A nanobody against a Lacihabitans toxin

The starting design was a 112-residue nanobody (VHH) with this sequence: EVQLVESGGGLVQAGGSLRLSCVASGIPFGGIYRAWYRQPPGNERDWVATIVLSIKSYADSVKGRFTVSRDNAKNTLYLQMNSLEPEDTATYYCWDYRNEIWGQGTLVTVSS

Its target was a toxin from Lacihabitans, possibly a single domain of it: MFEVRITPLVLKDLEDIWSYTFNEWSLDQANLYQDLLDRGISKIAENPFQGKSLDNLKMGYYQFNVQHHSIFYYIEENSVVIVRILHEMMDTGRHL

All structures and outcomes here were computed, and none has been confirmed by experiment. Residues are numbered sequentially along each chain, not by an antibody scheme.

The binder's CDR1 lay against the target's helices, with I32 on L14, E15, W18 and Q34, and Y33 on L11. Its F29 and G30 backbones hydrogen-bonded to target N31 and Q34, respectively. In CDR2, V52 rested on target I6 and L11, L53 on L14, Q34 and D38, and I55 on V4, I6 and I41, while S54 hydrogen-bonded to D38. In CDR3, Y97 touched target E15, and R98 formed a salt bridge with E15 and leaned on W18. Substitutions are always in the binder, and the residues they contact are the target's.

Step 1. Carrying G31->Q/S54->D, the binder was predicted to bind more weakly than the starting design. Glutamine in CDR1 only grazed N31 and Q34. In CDR2, aspartate replaced the serine's hydrogen bond to D38 with a nearby like charge, making repulsion a likely contributor.

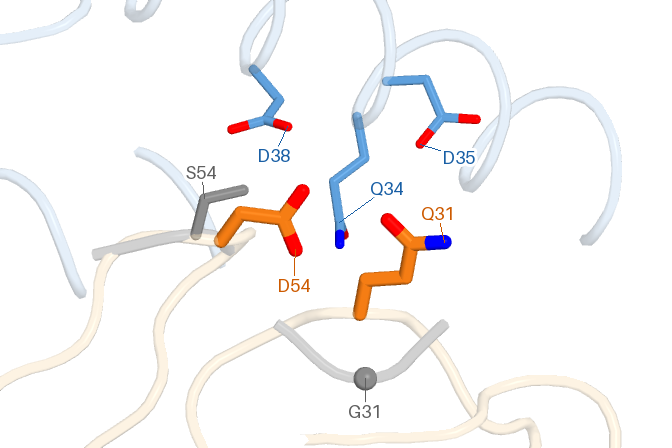
G31->Q/S54->D beside target Q34, D35 and D38, with old side chains gray, new ones orange and target residues blue. Only one of the repeated predictions is pictured each time, with dashes for its possible hydrogen bonds; only those that persist from model to model count as bonds in the text.

Step 2. The pair V52->Y/L53->P underperformed the starting design in the prediction, and the binder could not be placed reliably. Valine had covered I6 and L11, and leucine L14, Q34 and D38. A bulky ring next to a backbone-constraining proline may have disturbed CDR2.

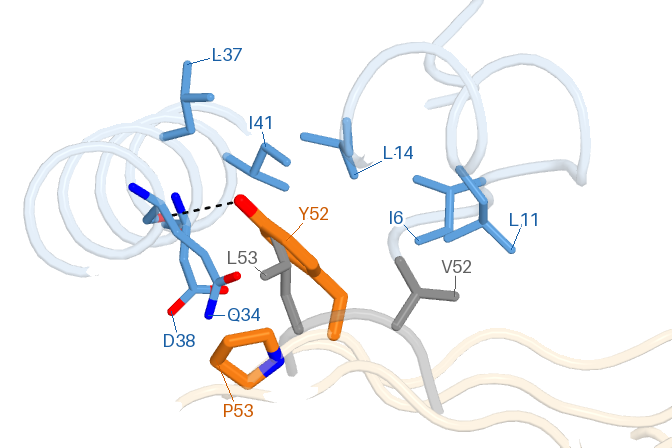
V52->Y/L53->P with target I6, L11, L14, Q34, L37, D38 and I41.

Step 3. With S54->N/R98->Y in place, the modelled binding was worse. The original residues had supplied a hydrogen bond to D38 and a salt bridge to E15. The new arrangement was too uncertain to show what replaced them or which substitution mattered.

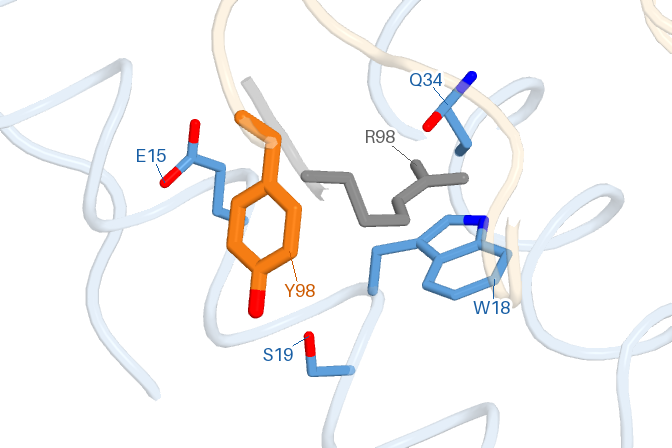
R98->Y with target E15, W18, S19 and Q34.

Step 4. With Y33->E/Y97->G, the predicted hold on the target tightened, and this became the best design so far. Glutamate lay against L11 as tyrosine had, glycine gave up the CDR3 contact with E15, and binder I55 slipped off I41. These contacts did not explain the gain, though they suggested that neither ring was essential.

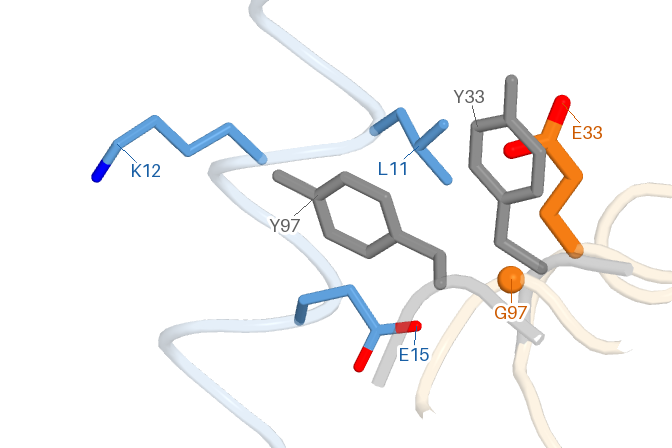
Y33->E/Y97->G with target L11, K12 and E15.

Step 5. G31->P/G97->R gave a worse predicted binder than the step 4 design. Neither glycine had a steady contact there. Proline only brushed Q34, and arginine brushed E15 without forming a salt bridge, while binder I32 regained W18. Losing two flexible glycines may have cost more than these contacts returned.

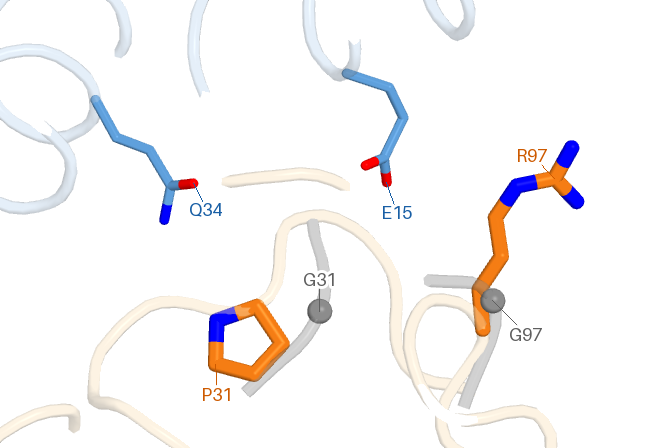
G31->P/G97->R with target E15 and Q34.

Step 6. I'd call I32->V/S54->V a heavy loss for predicted binding. The shorter residue at 32 kept L14 and E15 but lost Q34. Valine at 54 sat against D38 and I41, hydrogen-bonding to D38 only through its backbone. Taking a hydroxyl away from that carboxylate may have been costly. New contacts from binder I55 to I6, N72 to D35 and R98 to S19 did not compensate.

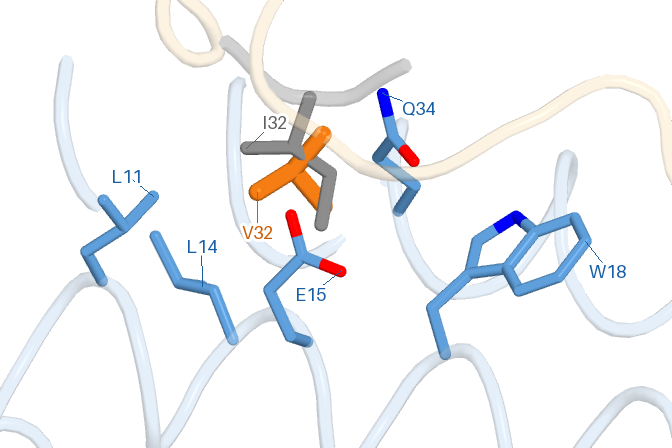
I32->V with target L11, L14, E15, W18 and Q34.

Step 7. Carrying L53->F alone, the binder formed a weaker modelled interaction than the best design so far. The ring kept leucine's contacts with L14, Q34 and D38 and reached L37 and I41 as well. Wider contact did not help, perhaps because leucine's shape fitted this space better.

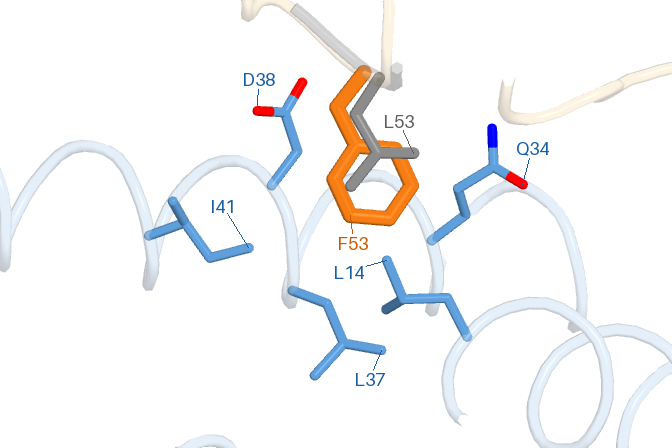
L53->F with target L14, Q34, L37, D38 and I41.

Step 8. The set F29->Y/L53->Y fell short of the best design so far in the prediction. In CDR1, position 29 lost its contact with N31, and I32 lost Q34. Tyrosine at 53 spread onto L37 and I41 as phenylalanine had, consistent with a poor fit for rings, though either substitution could have been responsible.

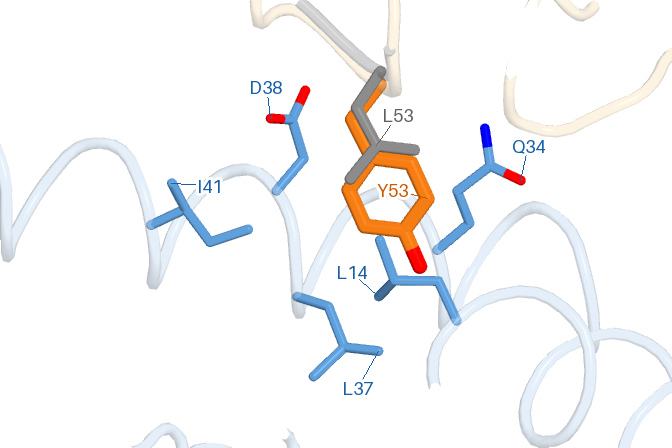
L53->Y with target L14, Q34, L37, D38 and I41.

Step 9. With L53->F/I55->T in place, the binder was expected to bind less well. Phenylalanine repeated its step 7 contacts, while the smaller, more polar threonine scarcely reached V4, the strand residue that isoleucine had covered. Since L53->F was unfavorable alone, the threonine's share was unclear.

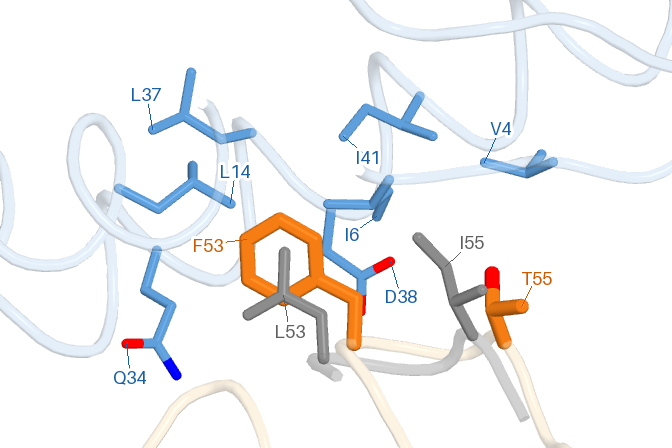
L53->F/I55->T with target V4, I6, L14, Q34, L37, D38 and I41.

Step 10. With V52->T/R98->K, the computed hold loosened. Threonine made only glancing contact with I6 and L11, where valine had sat firmly on I6. Lysine still touched E15 but lost both the salt bridge and W18. It kept the charge but lacked arginine's flat guanidinium group, which can lie against a tryptophan ring.

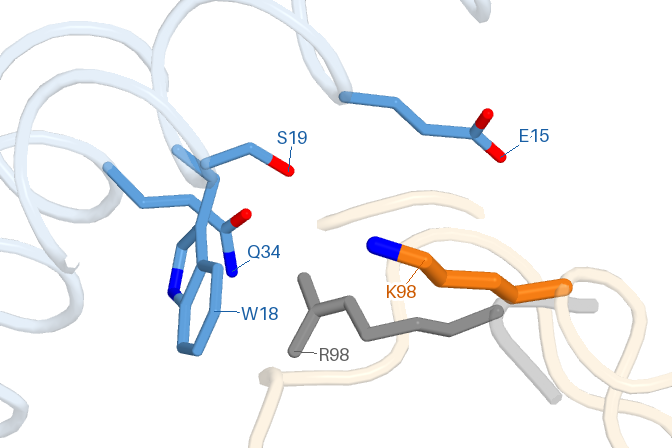
R98->K with target E15, W18, S19 and Q34.

Step 11. S54->I/I55->N gave a much worse predicted binder. Isoleucine at 54 contacted V4, D38, I41 and S42 but lost the hydrogen bond to D38. Asparagine traded nonpolar contact with V4 for a hydrogen bond to its backbone, and touched I6. Binder L53 also gained I6, and N72 bonded to D35. As in step 6, a large drop accompanied a nonpolar side chain beside D38.

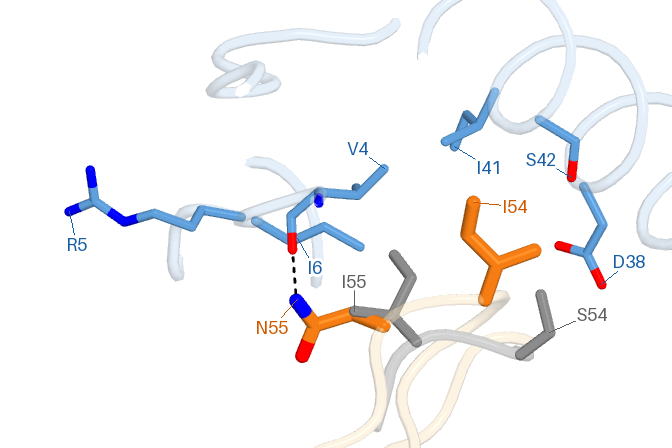
S54->I/I55->N with target V4, R5, I6, D38, I41 and S42.

Step 12. I'd count I32->L/L53->Y as a loss for modelled binding. Leucine kept isoleucine's contacts, adding W18 and a backbone hydrogen bond to E15. Tyrosine extended position 53 to I41, which binder I55 also regained. The added contacts did not explain the decline, but it matched the other results for rings at 53.

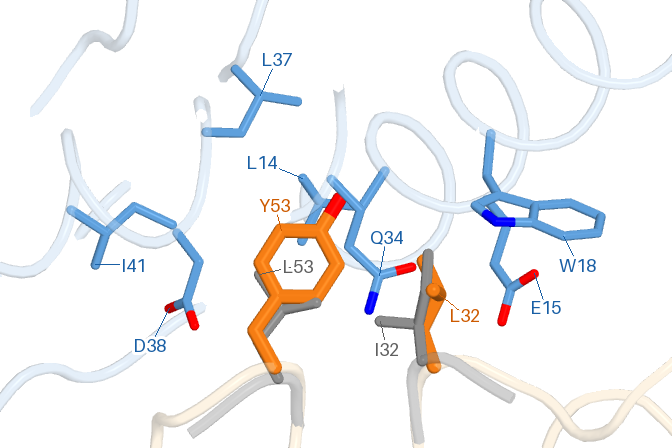
I32->L/L53->Y with target L14, E15, W18, Q34, L37, D38 and I41.

Step 13. Carrying G31->R/I32->S, the binder was predicted to bind more strongly than the step 4 design, and replaced it as the best design so far. Where glycine had no steady partner, arginine lay along N31 and Q34 and formed a salt bridge with D35. Serine gave up L14 and Q34 and only skimmed E15, while binder I55 recovered I41. The salt bridge, which glutamine and proline could not make, was a plausible source of the gain, although neither substitution was tested alone.

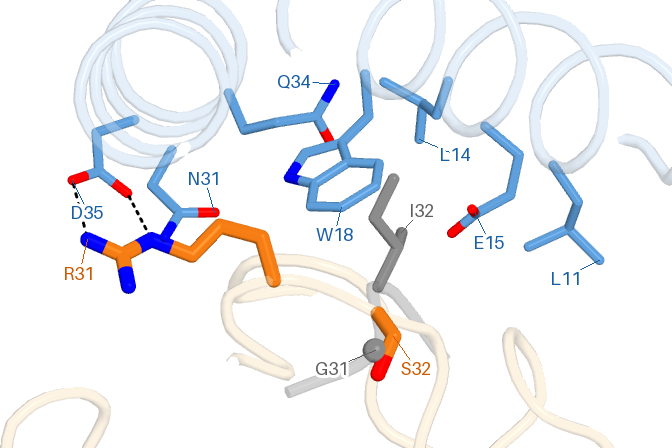
G31->R/I32->S with target L11, L14, E15, W18, N31, Q34 and D35.

Step 14. The pair E33->A/R98->F fell far below the step 13 design in predicted binding. Alanine no longer reached L11. Phenylalanine touched E15 but lost arginine's salt bridge and its contact with W18. Both CDR1 and CDR3 thus gave up part of their footing on the helix.

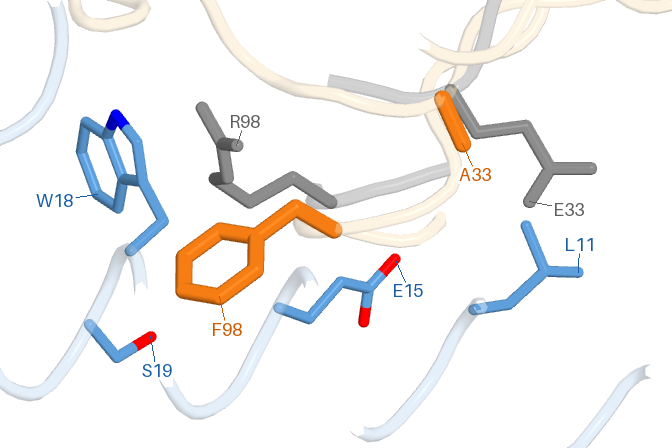
E33->A/R98->F with target L11, E15, W18 and S19.

Step 15. With R98->Y alone in place, the modelled binding improved, giving a new best design so far. Tyrosine gave up the salt bridge but stayed against E15 and W18, and hydrogen-bonded to S19, which phenylalanine could not do. Binder F29 also settled onto E15, W18 and Q34. The poorer result in step 3 may therefore have come from the accompanying S54->N or from the different surrounding loop residues.

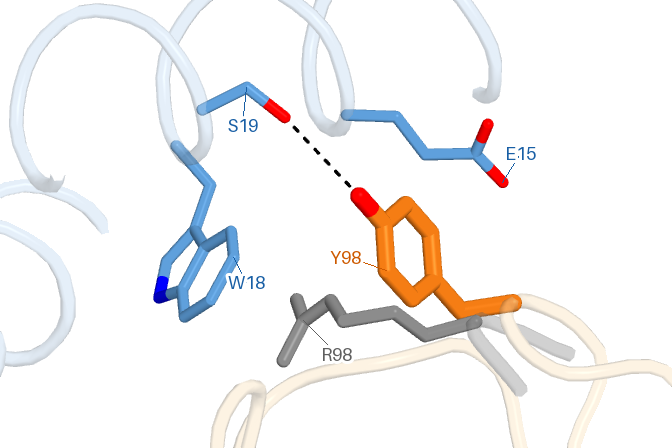
R98->Y with target E15, W18 and S19.

Step 16. With Y98->N, the predicted hold loosened sharply. Asparagine kept E15 but lost W18 and the hydrogen bond to S19. In CDR1, P28 came off W18, and F29 came off E15 and Q34. A short polar side chain apparently could not replace the ring, which may also have helped to seat CDR1.

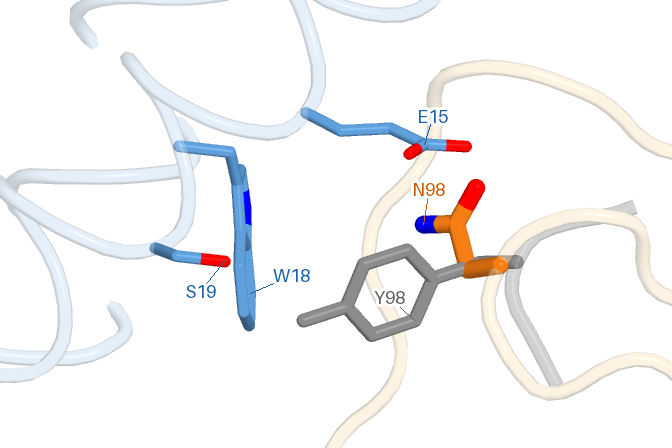
Y98->N with target E15, W18 and S19.

The best design overall came from step 15 and carried G31->R/I32->S/Y33->E/Y97->G/R98->Y. It was predicted to bind far better than the starting design, with a confidently modelled interface.

Final sequence: EVQLVESGGGLVQAGGSLRLSCVASGIPFGRSERAWYRQPPGNERDWVATIVLSIKSYADSVKGRFTVSRDNAKNTLYLQMNSLEPEDTATYYCWDGYNEIWGQGTLVTVSS

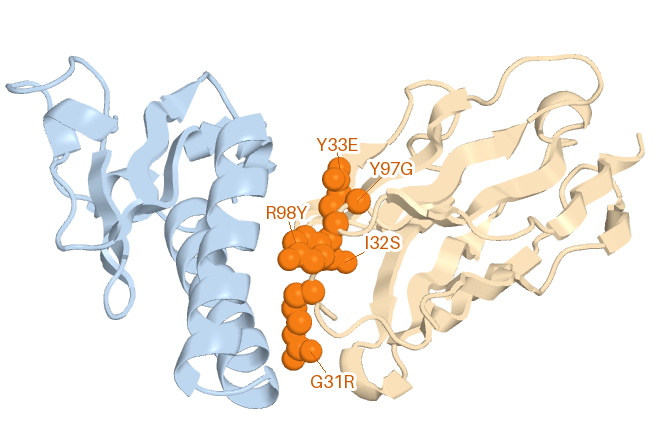
The whole final complex, with the target pale blue, the binder pale orange and side chains that differ from the start as orange spheres.

The predictions favored a binder that covered target E15 and W18 from both CDR1 and CDR3. Binder P28 and F29 met W18, and tyrosine at 98 added a hydrogen bond to S19. Arginine at 98 also reached W18, whereas lysine, phenylalanine and asparagine missed it and appeared only in poorer designs. The favored CDR1 also had arginine at 31, facing target D35, and a side chain at 33 long enough to reach L11. Small residues sufficed at 32 and 97.

In CDR2, the predictions favored the original residues: aliphatic V52 and I55 on the target's nonpolar V4, I6, L11 and I41, leucine at 53, and a small hydroxyl at 54 for target D38. The clearest things to avoid were phenylalanine at 53, despite its wider reach, and shortening Y98 to asparagine. On the less direct evidence of paired substitutions, the predictions also disfavored tyrosine or proline at 53, polar replacements at 52 and 55, and acidic, amide or nonpolar side chains at 54.